# Mutating a minibinder against fluoroacetyl-CoA thioesterase

The target, a bacterial fluoroacetyl-CoA thioesterase: MKNKLQEGMFVEKRIQTTQEMAASRFHESSPRVLSTPSLITFVQTTCADLMAPFLEKGEMAVSTRIEMNHLASTPIGMTVTIKAEIIKIEDKRIYFKVEAFDEVEKIASGYNDMYIIDEERFERGIKRKLTGVKKNHSGY

The starting 85-residue minibinder: DLYLLLTAKKDGKKVTATTDVIYRDKDGNKKTKTFTLKFKSAFDFYKNVEKKIKKKIKEIFGKDVKSVDVIGYVKKTNTFLIKLD

This is the structural model for those sequences.
Amino acid sequence: MKNKLQEGMFVEKRIQTTQEMAASRFHESSPRVLSTPSLITFVQTTCADLMAPFLEKGEMAVSTRIEMNHLASTPIGMTVTIKAEIIKIEDKRIYFKVEAFDEVEKIASGYNDMYIIDEERFERGIKRKLTGVKKNHSGY
Amino acid sequence: DLYLLLTAKKDGKKVTATTDVIYRDKDGNKKTKTFTLKFKSAFDFYKNVEKKIKKKIKEIFGKDVKSVDVIGYVKKTNTFLIKLD
């Protein structure tokens, strides 16, 4: 049995929602329900956590595309279940189908596309971008 | 943390579980150790697989496993992704 990621592999993760995850934290007039950005964060971390055991040293997983329908609101304090399944693997690209449920109903569905990157190459690219900013802003 | 990929296959009445343990060495490199567990029947497998996993991990890594949690599954290959605490 290879220790590689496999199509059809799925994970479930349960998350207790708390006030720092609320829509009102981002928009004061919003109700005290789970915000879409927080839900997306949980989807992305759930997928990344599934991938982590299979990564080589110096690799990391990043999201490259997220598509999410947030179908229903969830009051803060409820538990949310994230379900993620690998539906396609193309070399370093890992495609997830995702669903989310609160204690009452399905609250989201969509896709999260992940990519396995080399950490050092990524960091060098970031450093080059920062260097370019300094050169373009003479006098810094 | 230790993770297992356990693939269970029937061979007649018996069940063979091919198990890959994924861990990181002291330098952070991903390593895999493979072992096989054999069971007399499907009943023997479900009853005793956790105990045999704990025993084998103690033997190989010297670790006392507190919990064996199935966190993922691949239906096509009948493979379980298991987290060891």
């Amino acid at each position: 049995m290879k220790n590689k990621l496999q199509e059809g592999m799925f994970v479930e993760k349960r998350i207790q929602t708390t006030q720092e995850m609320a829509a009102s934290r981002f928009h004061e007039s919003s109700p005290r329900v789970l915000s879409t950005p927080s839900l997306i964060t949980f989807v992305q971390t759930t997928c990344a956590d599934l991938m982590a055991p299979f990564l080589e040293k110096g690799e990391m997983a990043v999201s490259t595309r997220i598509e999410m329908n947030h179908l229903a609101s969830t009051p803060i304090g409820m538990t949310v279940t994230i379900k993620a399944e690998i539906i396609k693997i193309e070399d370093k690209r890992i495609y997830f189908k995702v669903e989310a449920f609160d204690e009452v109903e399905k609250i989201a569905s969509g896709y999260n596309d992940m990519y396995i990157i080399d950490e050092e190459r990524f960091e060098r690219g970031i450093k080059r971008k920062l260097t370019g900013v300094k050169k373009n802003h003479s006098g810094y | 943390d230790l993770y297992l990929l356990l693939t269970a296959k029937k061979d007649g009445k018996k069940v063979t579980a091919t198990t890959d343990v994924i861990y990181r060495d002291k330098d952070g490199n991903k390593k895999t150790k493979t072992f096989t567990l054999k069971f007399k029947s499907a009943f023997d497998f479900y009853k005793n697989v956790e105990k045999k996993i704990k025993k084998k991990i103690k033997e190989i890594f010297g670790k006392d496993v507190k919990s064996v949690d199935v966190i993922g599954y691949v239906k096509k290959t009948n493979t379980f992704l298991i987290k060891l605490d």

The site combines the target's N-terminal segment, a strand containing Met9 and Phe10, and a helix end, Ala52 to Phe54, that leads into a loop. Binder Leu5, Ile22 and Leu81 gather around target Phe54, while binder Tyr3 rests on target Pro53. Binder Arg24 and Lys30 hydrogen-bond to the backbone near the helix end, and binder Tyr73 and Val74 lie along the target strand.

All structures and binding outcomes here are computed, and none has been measured. Each design mutates the best binder so far, called the baseline, and is compared with it.

## Design 1: Y73Q and K75R

The predicted effect of Y73Q with K75R is positive. Binder Tyr73 only packed against target Phe10, whereas Gln73 keeps that contact and adds a backbone-to-backbone hydrogen bond. In the adjoining binder loop, Lys75 had no steady partner, but Arg75 also lies against Phe10, as suits a flat guanidinium group beside an aromatic ring. Either mutation could be responsible, and both enter the baseline.

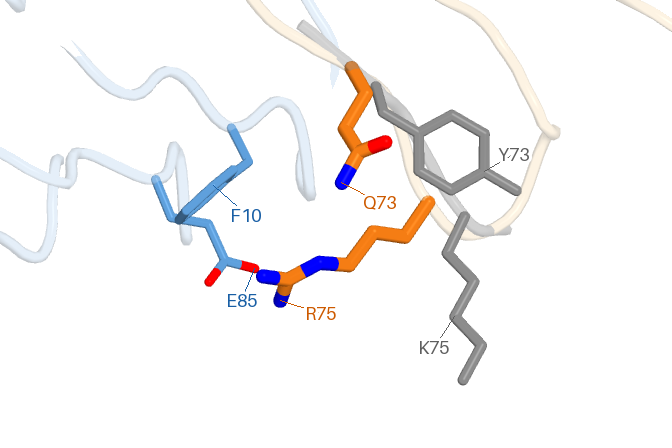
Y73Q and K75R near target Phe10 and Glu85, with old side chains gray, new ones orange and target residues blue. In every panel, a dashed line is a polar contact in that particular model; only those that persist from model to model count as bonds in the text.

## Design 2: G72A

G72A makes the modelled interaction much stronger. Gly72, in the binder's fourth strand, only grazed target Phe10 and Val11, while alanine packs against Val11. Elsewhere, binder Arg24 gains a hydrogen bond to the backbone of target Pro53, and binder Val74 reaches target Gly8. The methyl group probably fills a small gap and steadies the strand. Ala72 is carried forward.

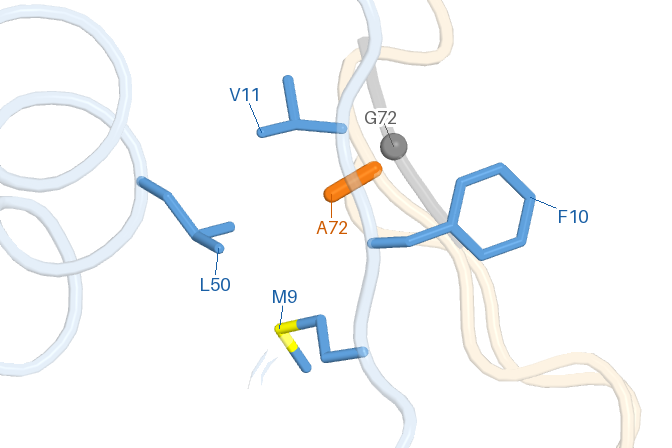
G72A beside target Met9, Phe10, Val11 and Leu50.

## Design 3: D27P, A72L and L81I

With D27P, A72L and L81I, the predicted effect is strongly negative, and no reliable complex emerges. In the baseline, the backbone of binder Asp27 bonds to target Lys57, while binder Ala72 and Leu81 touch target Val11 and Phe54. Leucine may overfill the space at 72, though proline's loop constraint or isoleucine's branching could also interfere. The baseline stands.

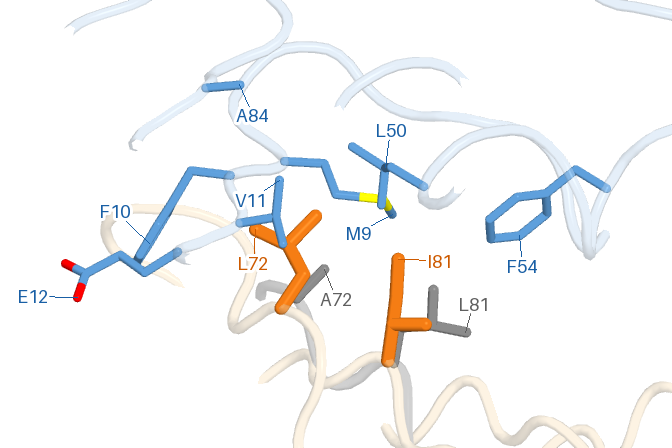
A72L and L81I laid onto the earlier design's pose, near target Val11, Leu50 and Phe54.

## Design 4: T34D, A72P and Q73Y

The modelled interaction gets much weaker with T34D, A72P and Q73Y, and the binder's placement becomes uncertain. Binder Thr34 had no steady contact, and Tyr73 was tolerated in the starting design. Suspicion therefore falls on Pro72, which lacks an amide hydrogen and could distort the strand that meets target Phe10 and Val11. None is kept.

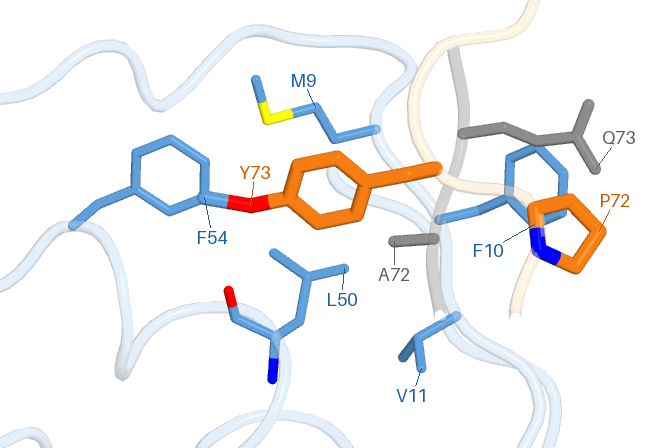
Q73Y and A72P near target Met9, Phe10 and Val11.

## Design 5: K30R and A72G

Pairing K30R with A72G has a large negative predicted effect. Binder Arg30 preserves lysine's salt bridge to target Glu56 and its bond to the target Phe54 backbone, and adds one to the backbone of target Lys2. Gly72, however, gives up the packing on target Val11, and binder Arg24 loses its bond to target Pro53. This mirrors design 2, implicating the missing methyl group. The baseline is unchanged.

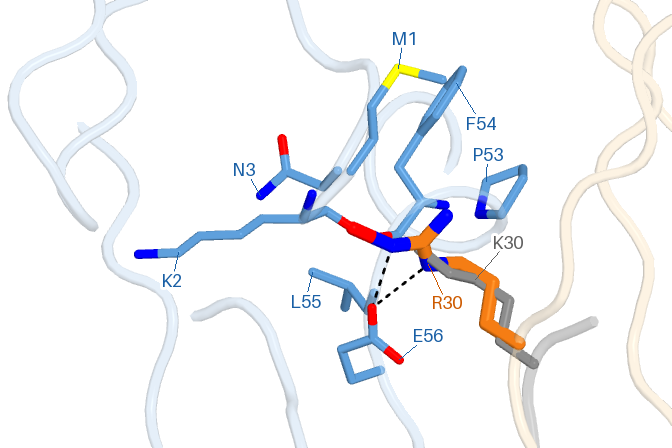
K30R among target Lys2, Phe54 and Glu56.

## Design 6: L2M, T34D and V74N

L2M, T34D and V74N together strengthen the modelled interaction. Binder positions 2 and 34 have no steady target contact before or after. Val74 packed against target Gln6, Gly8 and Met9; Asn74 retains the Gly8 and Met9 packing and hydrogen-bonds to Gln6 and the backbone of target Glu7. Binder Thr32 also gains packing on target Asn3. An amide suited to this polar loop is the likeliest explanation, although it is not tested alone. All three mutations join the baseline.

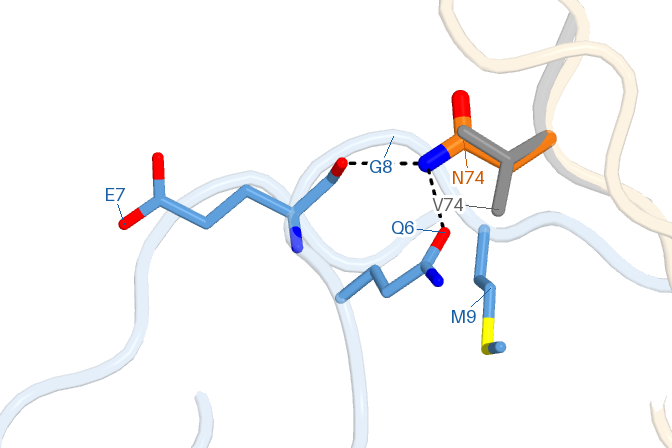
V74N beside target Gln6, Glu7, Gly8 and Met9.

## Design 7: T16I

T16I leaves the modelled interaction about the same. Neither threonine nor isoleucine at this position in the binder's second strand contacts the target steadily, so the added hydrophobic surface has no partner there. Thr16 stays.

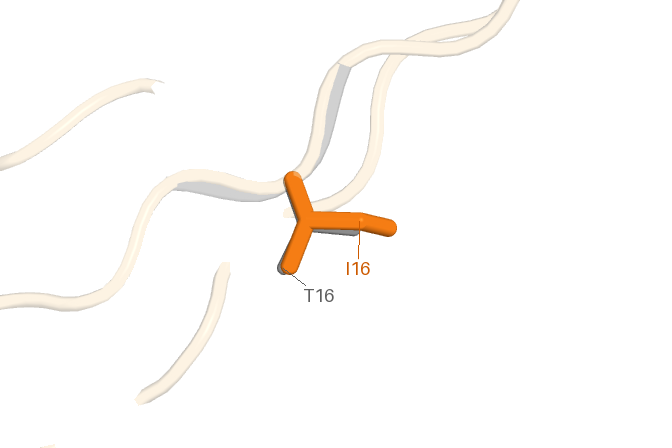
T16I, with no target residue close enough to be drawn.

## Design 8: T16I, D20Q and F80Y

The predicted effect of T16I, D20Q and F80Y is neutral. Binder Asp20 only brushed the target's N-terminus, whereas Gln20 bonds to the backbone of target Met1 and Asn3 and packs against Asn3. Binder Thr32 loses its own packing there, so one contact may simply replace another. Binder positions 16 and 80 remain without steady partners. The baseline holds.

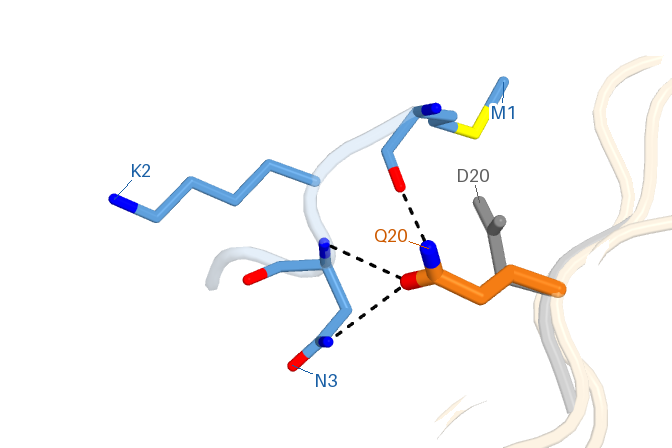
D20Q near target Met1, Lys2 and Asn3.

## Design 9: Y3V and I22V

Y3V and I22V greatly weaken the modelled interaction, leaving no trustworthy binding arrangement. Binder Tyr3 covered target Pro53, and binder Ile22 touched target Asn3 and Phe54. Both replacements are smaller and plausibly leave the helix end poorly covered, though their shares cannot be separated. Both are discarded.

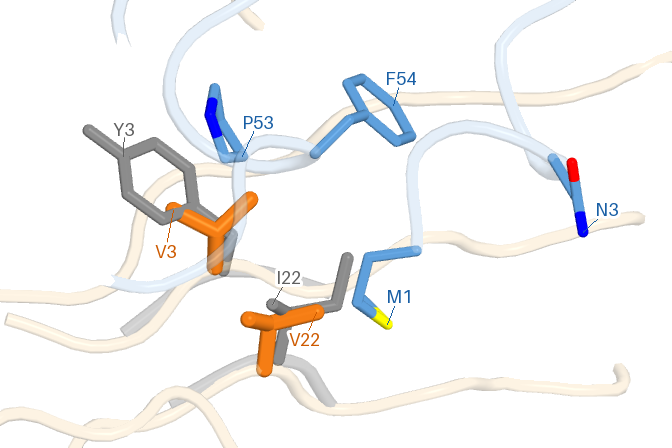
I22V and Y3V near target Asn3, Pro53 and Phe54.

## Design 10: Y3F, I22L and K30R

Combining Y3F, I22L and K30R produces little predicted change, despite many rearranged contacts. Binder Phe3 still rests on target Pro53, and binder Leu22 keeps target Phe54 while trading Asn3 for Pro53. Binder Arg30 loses the salt bridge to target Glu56 but bonds to the backbone of target Pro53 and Leu55, as binder Arg24 lets go of that stretch. Binder Asp20 gains a salt bridge to target Lys4. Gains and losses appear to cancel, and the baseline remains.

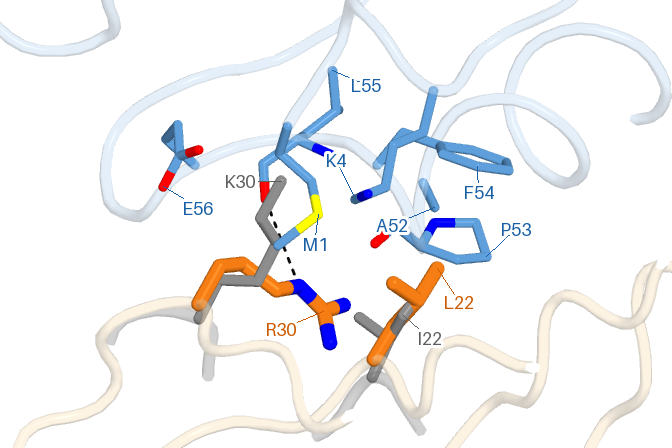
K30R and I22L near target Pro53, Phe54, Leu55 and Glu56.

## Design 11: L5Y and N29W

For L5Y with N29W, the predicted effect is sharply negative, with no dependable model of the complex. Binder Leu5 fitted against target Asn3 and Phe54, where tyrosine may be too bulky. Binder Asn29 only skimmed target Lys57, but a large tryptophan there could also be disruptive. Neither is retained.

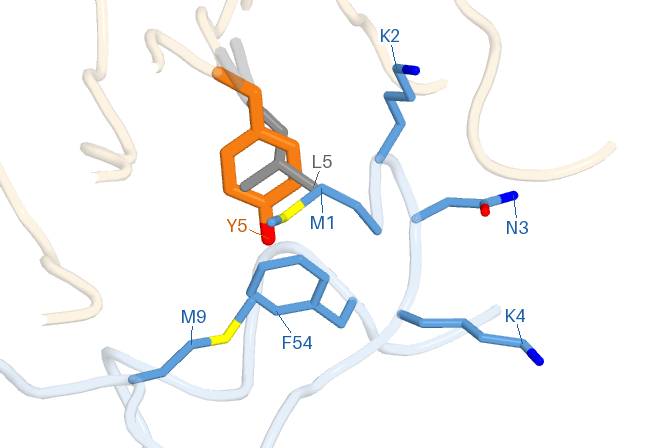
L5Y near target Asn3, Met9 and Phe54.

## Design 12: K30F, Q73L and L81V

The modelled interaction is far weaker after K30F, Q73L and L81V, and the binder finds no convincing position. Phenylalanine cannot reproduce binder Lys30's salt bridge to target Glu56 or its hydrogen bond to the target Phe54 backbone. Valine shortens the reach of binder position 81 toward Phe54, and Leu73 alters the side chain beside target Phe10. Any of these could contribute, and none is adopted.

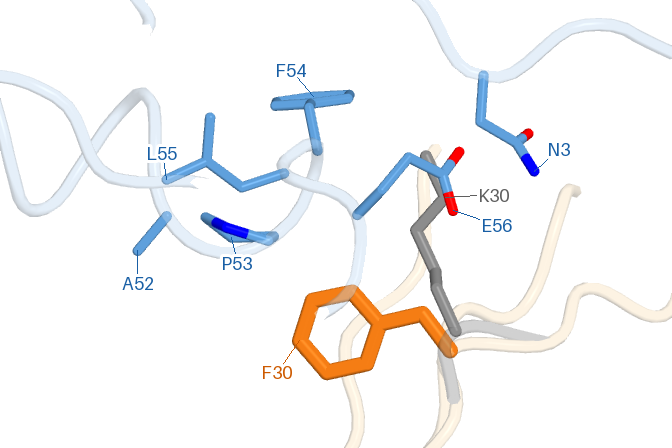
K30F laid onto the earlier design's pose, near target Phe54 and Glu56.

## Design 13: I71D, A72V and T79M

I71D, A72V and T79M have a strongly negative predicted effect, and the docking becomes unreliable. Binder Ala72 packs against target Leu50 in the current baseline, and a branched valine may crowd that space. Asp71 puts a charge where isoleucine grazed hydrophobic target Val11 and may also unsettle the strand. Binder Thr79 had only marginal contact with target Gln6. The baseline is kept.

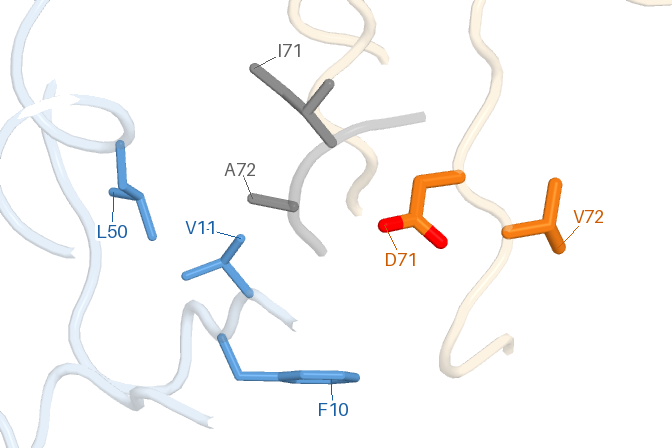
A72V and I71D laid onto the earlier design's pose, beside target Phe10, Val11 and Leu50.

## Design 14: T18E

With T18E, the modelled interaction is essentially unchanged. Binder Thr18 had no steady target contact, and the longer glutamate just reaches target Met1 without forming a salt bridge. So slight a touch appears to add little, and Thr18 remains.

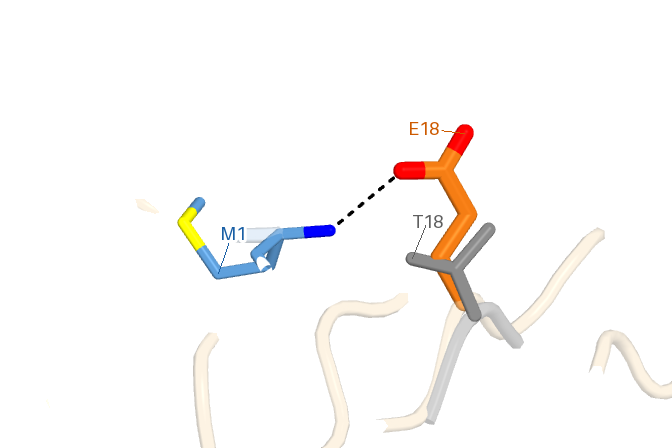
T18E near target Met1.

## Design 15: L5N and R75S

L5N and R75S make the modelled interaction much weaker. Binder Leu5 packed against target Asn3 and Phe54, which the polar Asn5 hardly touches. Binder Ser75 loses the contact arginine made with target Phe10. Both of these target rings thus lose cover, a likely cause that cannot be assigned to one mutation. The pair is dropped.

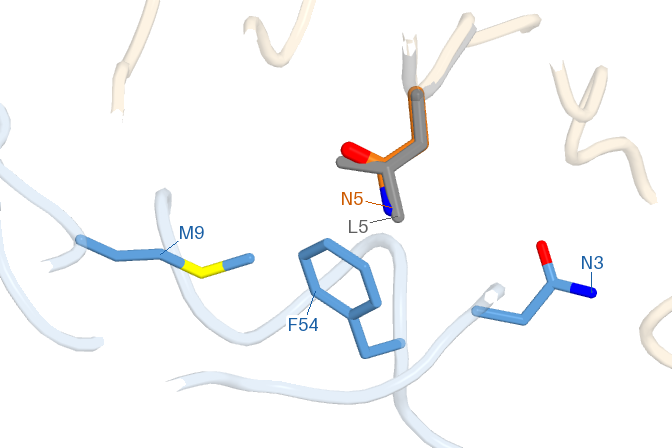
L5N near target Asn3, Met9 and Phe54.

## Design 16: Y3F and I22L

The predicted effect of Y3F with I22L is negative. As in design 10, binder Phe3 keeps target Pro53 and binder Leu22 shifts from target Asn3 toward Pro53. Binder Arg24 loses its bond to Pro53 and Thr32 its packing on Asn3, which new contacts from binder Leu5 and Asp20 to target Lys4 apparently fail to repay. Design 10 differs only by K30R, so arginine seems to compensate in this background. The baseline stands.

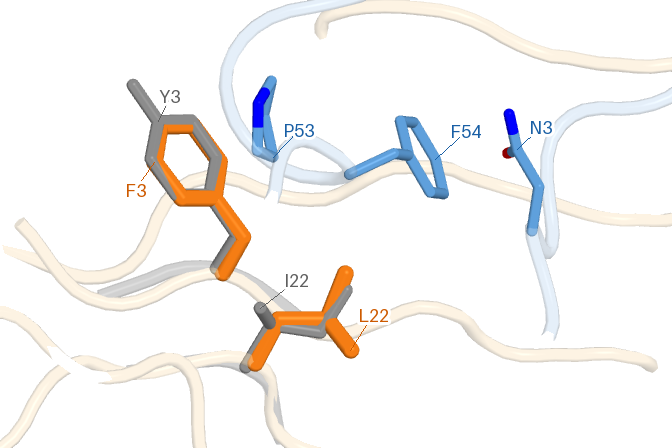
I22L and Y3F near target Asn3, Pro53 and Phe54.

## Design 17: E50D

E50D has no appreciable predicted effect. The position lies in the binder's helix, where neither residue contacts the target steadily, and the mutation shortens the side chain while preserving its charge. Glu50 is retained.

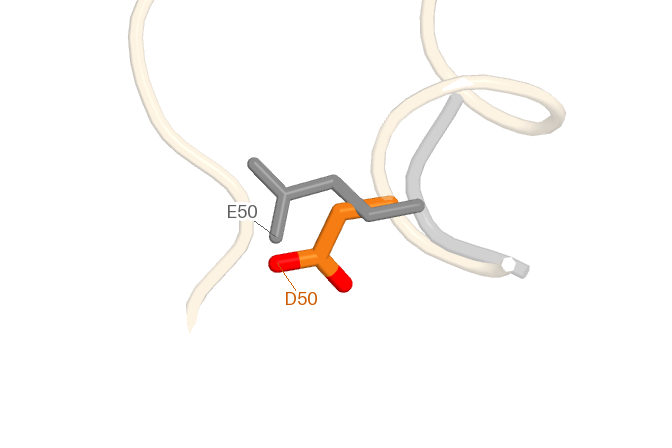
E50D, with no target residue near enough to be shown.

## Design 18: I71V, T79I and L81F

The modelled interaction weakens greatly with I71V, T79I and L81F. Binder Phe81 reaches target Met9 and Leu50 as well as Phe54, while binder positions 71 and 79 stay marginal. Binder Arg75 and Lys76 gain contacts with target Gly8, but binder Gln73 loses its packing on target Phe10 and Thr77 its bond to target Gln6. The larger ring may displace this edge of the binder, although the contacts alone do not explain so large a loss. None is carried forward.

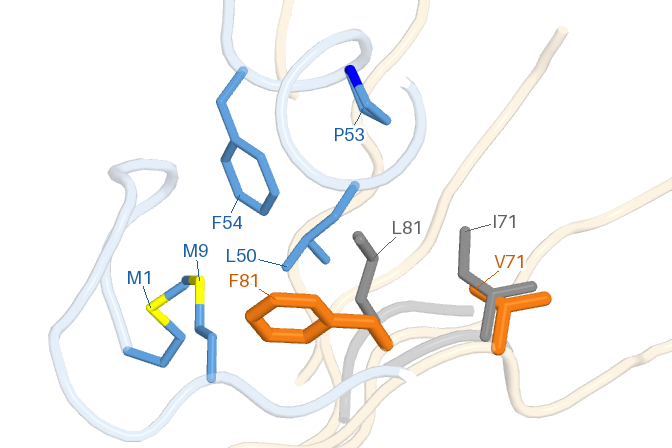
L81F and I71V near target Met9, Leu50 and Phe54.

## The final design

The best binder overall is design 6: DMYLLLTAKKDGKKVTATTDVIYRDKDGNKKTKDFTLKFKSAFDFYKNVEKKIKKKIKEIFGKDVKSVDVIAQNRKTNTFLIKLD

It carries L2M, T34D, G72A, Y73Q, V74N and K75R, and its modelled interaction is much stronger than that of the starting design, with a confidently predicted interface.

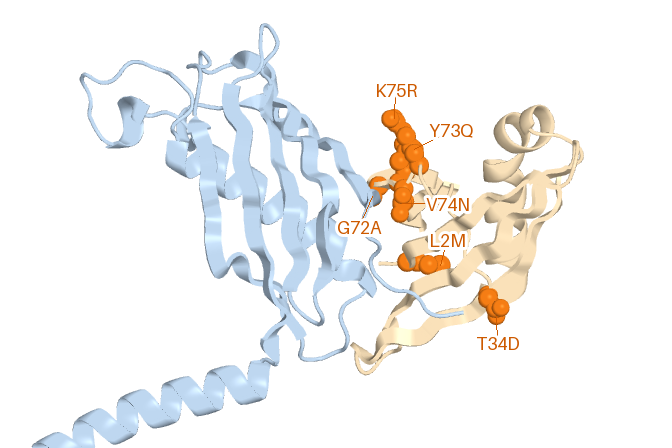
The whole final complex, with the target pale blue, the binder pale orange and side chains that differ from the start as orange spheres.

## What this target wants from a binder

At the target's helix end, the predictions favor closely fitted hydrophobic side chains: binder Leu5, Ile22 and Leu81 around target Phe54, and an aromatic Tyr3 on target Pro53. Long, basic side chains complete this patch, with binder Arg24 and Lys30 bonding to the target backbone and Lys30 pairing with target Glu56.

Along the target strand, they favor alanine at binder position 72, near target Val11 and Leu50, which is the only gain isolated to a single mutation. Beside it, binder Gln73 and Arg75 cover target Phe10, while polar Asn74 and Thr77 bond to the target's Gln6 loop.

The predictions argue against glycine at 72 and, less certainly because the mutations come in groups, against proline or larger residues there, resizing the side chains around target Phe54, or losing the charge at 30. Mutations at binder positions 16, 18 and 50 offer little, and extra contacts bring no predicted benefit in the designs where they displace existing ones.